# Designing a minibinder against a Corallococcus tetratricopeptide repeat protein

The target was a tetratricopeptide repeat protein from Corallococcus.

Target sequence: LTLGVWGGQPAEALPWFDRVLELAPGHVATRYHRALTLARLGRHAEAVEEFAQVEAAGFRKALVLHMKRAESLGVLGRLTEAEADWTAALAEDRGNPWLLQQRARSRARAGRMDAAEADLTEALASQVGDAVDPELLHERGVLRLQRGEVTGARADFDAGLQAFRVGDPPSLLDALRSGLQDAASREGGTR

Starting binder sequence: MSEEKEKRIVQALIQFLDLALDIFNSAPDSDDGKDRKRRGYRYIKIDDEMNEALERLIRILAEQ

Folding the sequences together gives this model.
Amino acid sequence: LTLGVWGGQPAEALPWFDRVLELAPGHVATRYHRALTLARLGRHAEAVEEFAQVEAAGFRKALVLHMKRAESLGVLGRLTEAEADWTAALAEDRGNPWLLQQRARSRARAGRMDAAEADLTEALASQVGDAVDPELLHERGVLRLQRGEVTGARADFDAGLQAFRVGDPPSLLDALRSGLQDAASREGGTR
Amino acid sequence: MSEEKEKRIVQALIQFLDLALDIFNSAPDSDDGKDRKRRGYRYIKIDDEMNEALERLIRILAEQ
Repeated sequence: LTLGVWGGQPAEALPWFDRVLELAPGHVATRYHRALTLARLGRHAEAVEEFAQVEAAGFRKALVLHMKRAESLGVLGRLTEAEADWTAALAEDRGNPWLLQQRARSRARAGRMDAAEADLTEALASQVGDAVDPELLHERGVLRLQRGEVTGARADFDAGLQAFRVGDPPSLLDALRSGLQDAASREGGTR
Repeated sequence: MSEEKEKRIVQALIQFLDLALDIFNSAPDSDDGKDRKRRGYRYIKIDDEMNEALERLIRILAEQ
């Protein structure tokens, strides 16, 4: 809330980043934050170019760099490059369920549904008991329905409902219920 | 905007950006592991918050 309400004006920051870079052309932190600002302005192609320069300069926060560039590449529809950056982020933090979820979303957008499902399956395999994320189950269930895996999708939606907790978004609860209803209808309808 | 004020703003930005980078590089890569989804989200959230704070600082300095 506070940062969102008190946030700065990104367009006003760019000239100052440019002034810093005129005096210190190799100041990597400035290039990185300039790229973040460009992305906030919707100038994702420029942000990607700037992130590439930041990477070439040996930026020490490789994980965050890959995540941020992947986000901009995703907005641009450059899905193969986005997937490569999510994969590089996963090399920095192997098995991270959130990173696997992001790569899965990128893979699904690219039409690679089986690879996307595998990422969500790996993310879920790292979770036990109360740590199971119903959003991952919902997303895998949706992919499974799209792939005709109706029984597996139903199981995912059921498990997602069982894992749902107070604090999870109410829209996720609705989505899980709708998915379960859809899966059940397809099983019953085909009989 | 005087040339001296502009130079002070640029120098302050360099110092802030270097500090922000050091804070991120010093942040533990590991957390307790039981909330790995939150760990990834936390990296993005902190970075976004720092960038917005920087934008706010620039506006304040330029208006003074």

All structures and binding outcomes here were computed, and none was tested by experiment.

## E55N

With E55N, predicted binding stayed essentially intact. Glu55, in the binder's second helix, had packed against the target's Gly8, Pro10 and Ala13, hydrogen-bonded to Thr37 and formed a salt bridge with Arg40. The shorter, neutral asparagine only grazed this patch, which suggested that the glutamate's interactions were dispensable. The starting design remained the running best.

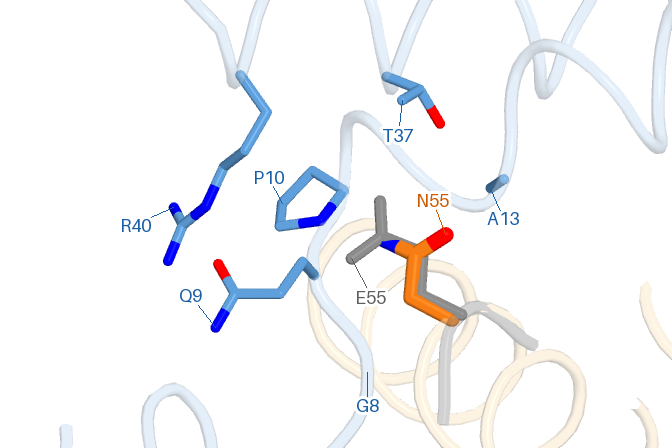
E55N near the target's Pro10, Thr37 and Arg40, with the old side chain in gray, the new one in orange and target residues in blue. Only one of the repeated predictions is pictured each time, with dashes for its possible hydrogen bonds; only those that persist from model to model count as bonds in the text.

## Y43L + E55D

Binding was evaluated for Y43L + E55D, and the prediction improved. In the second helix, Leu43 kept the tyrosine's contact with the target's Val64 but no longer reached Leu63. Asp55 preserved the salt bridge to the target's Arg40 and lay against Gly8, Gln9 and Pro10, giving up Ala13 and Thr37. The binder's Asn51 also gained hydrogen bonds to the target's Arg40 and the backbone of His33. Neither change could be credited alone, and both were carried forward.

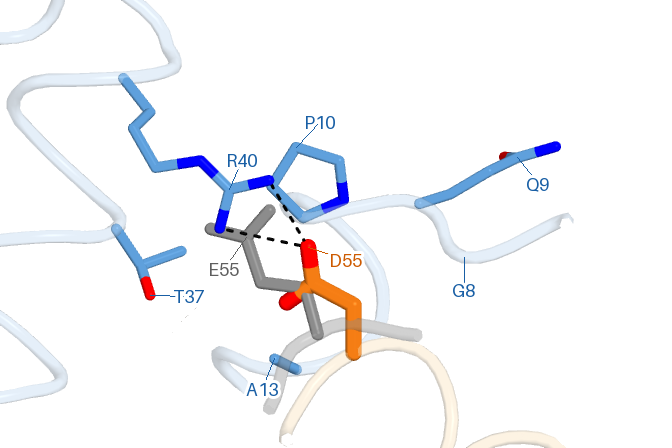
E55D beside the target's Gly8, Gln9, Pro10 and Arg40.

## L43Y + R56I

With L43Y + R56I, modelled binding held steady. The restored tyrosine regained the target's Leu63, while binder position 56 exchanged a contact with the target's Trp6 for one with Leu3. Unless the two effects cancelled, the choice between leucine and tyrosine mattered little. Neither change was kept.

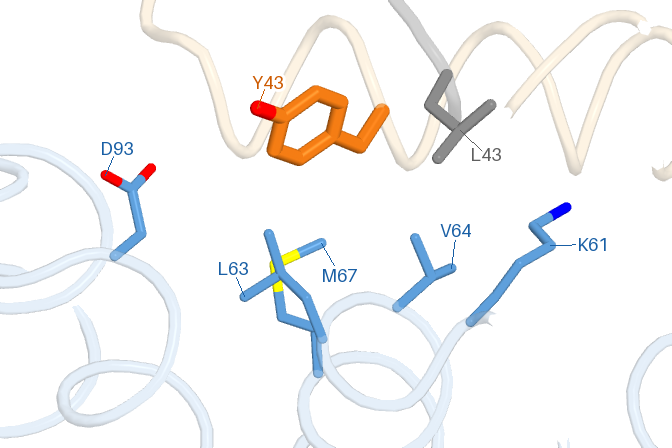
L43Y beside the target's Leu63 and Val64.

## N25D + D55I

The N25D + D55I variant was predicted to bind more strongly than the running best. In the binder's first helix, Asn25 had merely rested against the target's Arg60, whereas the similarly sized but charged aspartate formed a salt bridge with it. Ile55 packed against the target's Gln9 and Pro10, and the binder's Glu52 took over the salt bridge to Arg40. Better charge pairing, nonpolar packing against the proline ring, or both could have been responsible. The pair was retained.

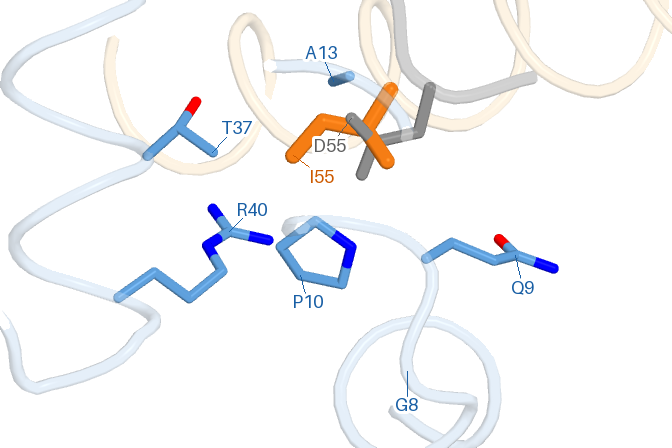
D55I near the target's Gln9, Pro10 and Arg40.

## G40M

Owing to G40M, the modelled complex strengthened. Lacking a side chain, Gly40 in the binder's second helix had scarcely reached the target. Methionine extended to the target's Met67, Trp98 and Leu99, probably filling empty space against these hydrophobic residues. It also favors a helix more than glycine does. Nearby, the binder's Arg36 gained a salt bridge to the target's Asp93. Met40 joined the running best.

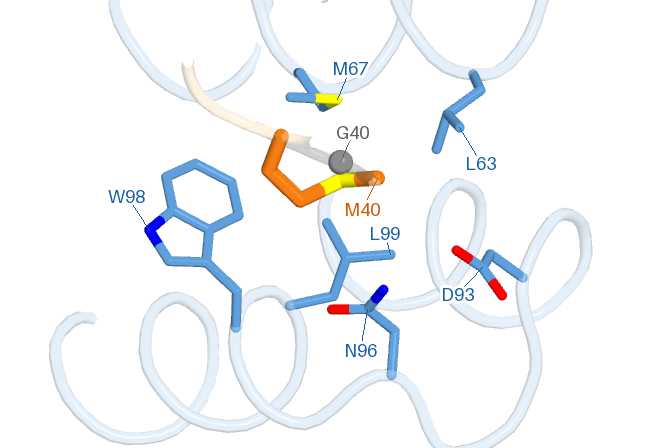
G40M among the target's Met67, Trp98 and Leu99.

## F24I

Evaluation of F24I showed that it hurt predicted binding. Neither side chain at this first-helix position held a steady target contact in this comparison, so direct contacts did not explain the loss. Elsewhere, the binder's Val10 lost the target's Arg19, and its Arg36 lost Pro97 while gaining a hydrogen bond to the Arg94 backbone. The aromatic ring may have supported the binder's own packing, and Phe24 stayed.

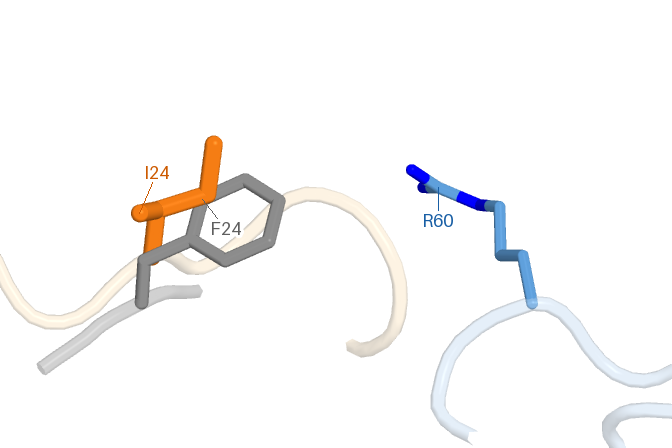
F24I with the target's Arg60.

## P28E

With P28E, predicted binding improved. Pro28, toward the end of the binder's first helix, had made no lasting contact, whereas glutamate formed a salt bridge with the target's Lys61. The binder's Leu21 also gained packing against the target's Arg60. An acid plausibly suited this basic loop, although removing proline may also have relaxed the helix. The change was carried forward.

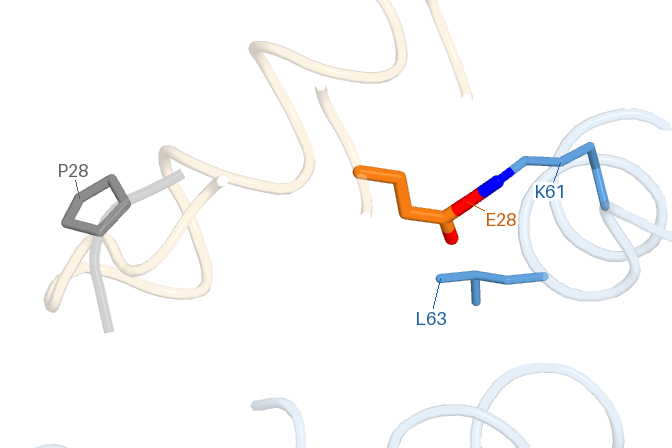
P28E near the target's Lys61 and Leu63, with the old binder laid onto the new pose.

## I55S + R56H

The I55S + R56H variant bound far less strongly than the running best in the prediction. Serine kept the isoleucine's contact with the target's Gly8 but lost Gln9 and Pro10. His56 touched the target's Gly7 and hydrogen-bonded to the backbone of Trp6, which arginine had only brushed. Farther away, the binder's Leu17 and Leu21 lost the target's Ala29 and Arg60, respectively. Reduced packing at position 55 may have contributed, but asparagine had earlier been tolerated there with little contact, so serine could not be blamed alone. Both changes were dropped.

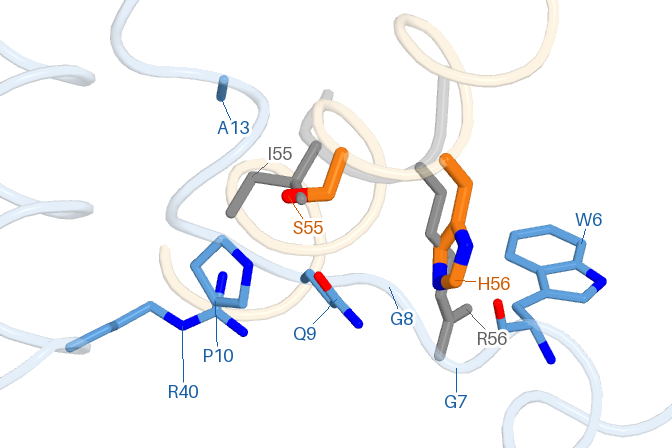
I55S + R56H along the target's Trp6, Gly7, Gly8, Gln9 and Pro10.

## R59D

After R59D, the predicted complex was about as strong as before. Arg59, late in the binder's second helix, had hydrogen-bonded to the backbone of the target's Gly7. Aspartate instead touched Gln9 and sat near the like-charged Glu12. Tolerance of this charge reversal suggested that the position contributed little. The running best kept arginine.

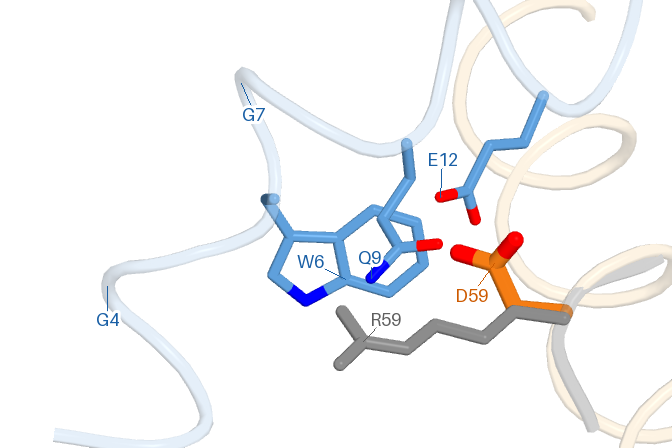
R59D near the target's Gly7, Gln9 and Glu12.

## M40Y + M50T

Binding was assessed for M40Y + M50T, which lowered the predicted strength. Tyr40 retained the methionine's contacts with the target's Leu63, Met67, Asn96 and Trp98, reached Leu99 and hydrogen-bonded to Asp93. Thr50 packed against the target's His33, which Met50 had hardly met. However, the binder's Ile-rich helices lost contacts elsewhere: Leu13 and Ala62 parted from the target's Trp16, and Arg36 from the Arg94 backbone. The rigid ring may have shifted the binder, or threonine may have suited the helix poorly. Despite the local gains, the pair was discarded.

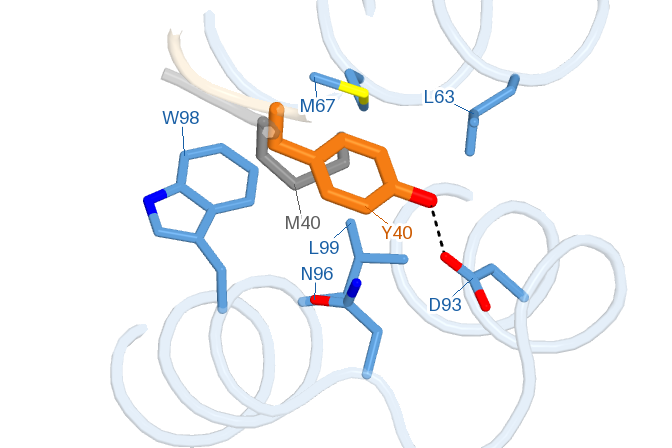
M40Y among the target's Met67, Asp93, Trp98 and Leu99.

## I44L

With I44L, computed binding hardly moved. Both isomers packed from the binder's second helix against the target's Met67 and Trp98, so this hydrophobic surface apparently accepted either branching pattern. Ile44 remained.

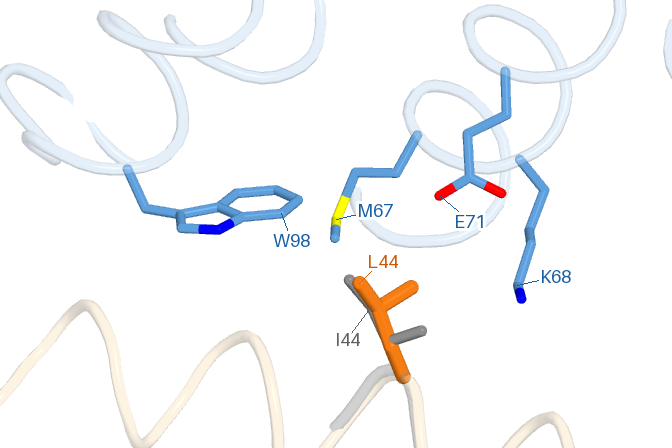
I44L against the target's Met67 and Trp98.

## D48A + R59A

The D48A + R59A variant was expected to bind about as strongly as the running best. Ala48 lost the aspartate's salt bridge to the target's Lys68 and a backbone hydrogen bond to Arg40. Ala59 lost the hydrogen bond to the target's Gly7 and only skimmed Gly8. These polar interactions seemed to add little, perhaps because water competes well for such groups. Neither change was adopted.

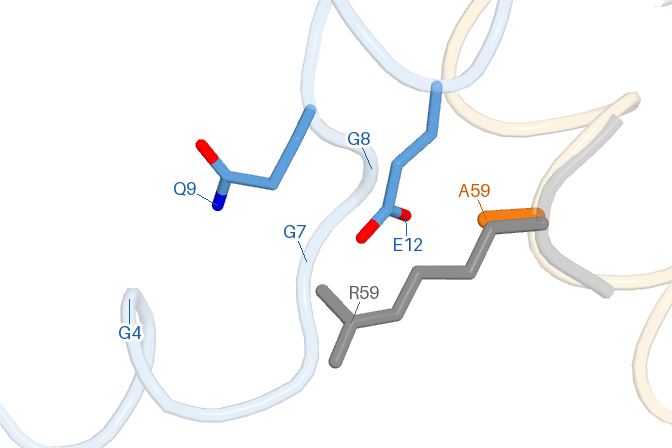
R59A near the target's Gly7 and Gly8.

## D22A + I58L

Owing to D22A + I58L, the modelled complex weakened greatly. Ala22, in the first helix, could not keep the salt bridge to the target's Arg60, and the binder's Leu21 lost that arginine too. In the second helix, Leu58 still met the target's Ala13 and Trp16 but no longer reached Phe17. The binder's Asp48 and Glu52 also lost their bonds to the target's Arg40. Either the missing charge or the altered hydrophobic fit could have been costly, and Asp22 and Ile58 were preserved.

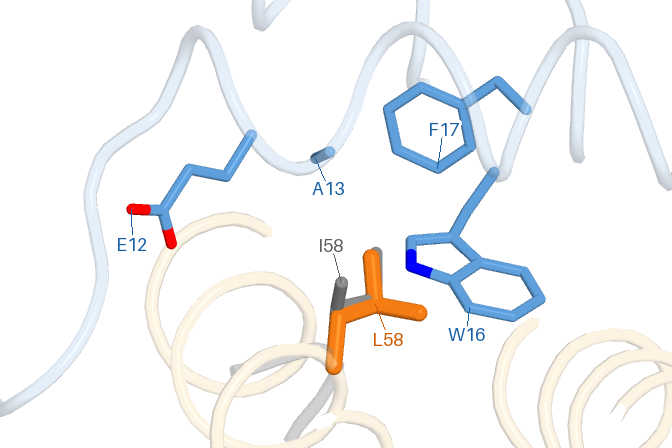
I58L beside the target's Ala13, Trp16 and Phe17.

## L13I

When L13I was evaluated, it helped predicted binding. Leu13, in the binder's first helix, had packed against the target's Trp16 and Val20. Isoleucine kept Val20 and exchanged Trp16 for Phe17. Since size and hydrophobicity were essentially unchanged, a better fit of shape was the likely reason. Ile13 entered the running best.

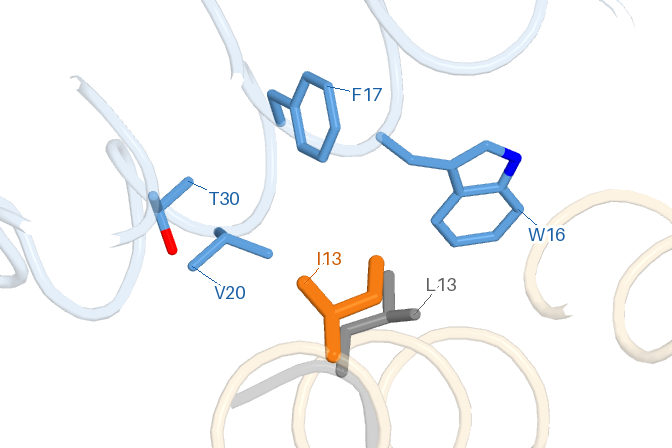
L13I among the target's Trp16, Phe17 and Val20.

## I60V

With I60V, predicted binding stayed level. Ile60, near the binder's C-terminus, had packed against the target's Trp6, while the shorter valine made no steady contact. That interaction appeared to be peripheral, and the change was not kept.

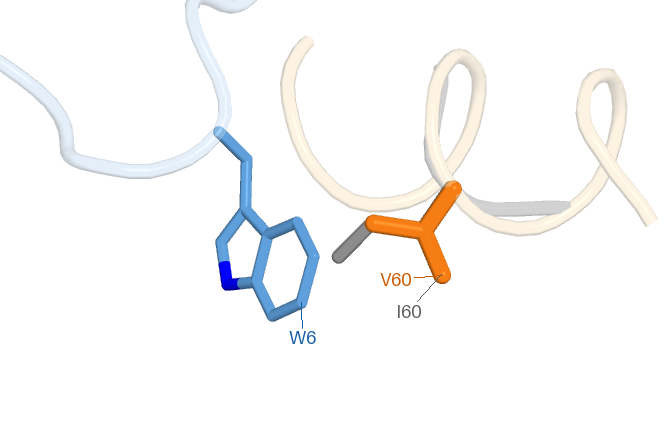
I60V near the target's Trp6.

## The final design and what the target favors

The best design overall carried L13I + N25D + P28E + G40M + Y43L + E55I. It was predicted to bind far better than the starting design, with a confidently modelled interface.

Final binder sequence: MSEEKEKRIVQAIIQFLDLALDIFDSAEDSDDGKDRKRRMYRLIKIDDEMNEALIRLIRILAEQ

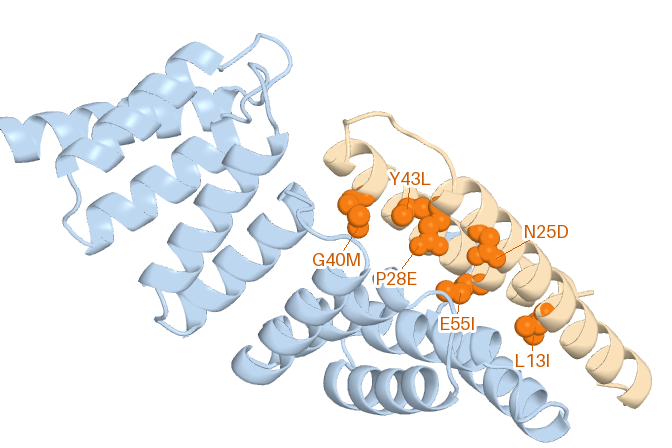
The whole final complex, with the target in pale blue, the binder in pale orange and side chains that differ from the start as orange spheres.

The predictions favored well-fitted aliphatic side chains on two hydrophobic patches. The target's Trp16, Phe17 and Val20 were covered by the binder's Ile9, Val10, Ile13, Ile14 and Ile58, with Ile55 nearby on Pro10. The target's Met67 and Trp98 suited methionine at binder position 40 and either isoleucine or leucine at 44. Between the patches, the binder's Leu17 and Leu21 supplied packing, while its Asp18, Asp47 and Asn51 hydrogen-bonded to the target's His27, Tyr32 and His33, respectively, although none of these was varied.

The models also favored acids near the target's Arg60 and Lys61, at binder positions 22, 25 and 28, though the Glu28 salt bridge did not persist in the final model. The target's Asp93, Asp133 and Glu135 paired with basic side chains at binder positions 36, 37 and 39. Binder positions 43, 48, 59 and 60 appeared tolerant.

The predictions argued against glycine at binder position 40 and isoleucine in place of Phe24. They also disfavored M40Y + M50T and, most strongly, I55S + R56H and D22A + I58L, without showing which member of each pair was responsible.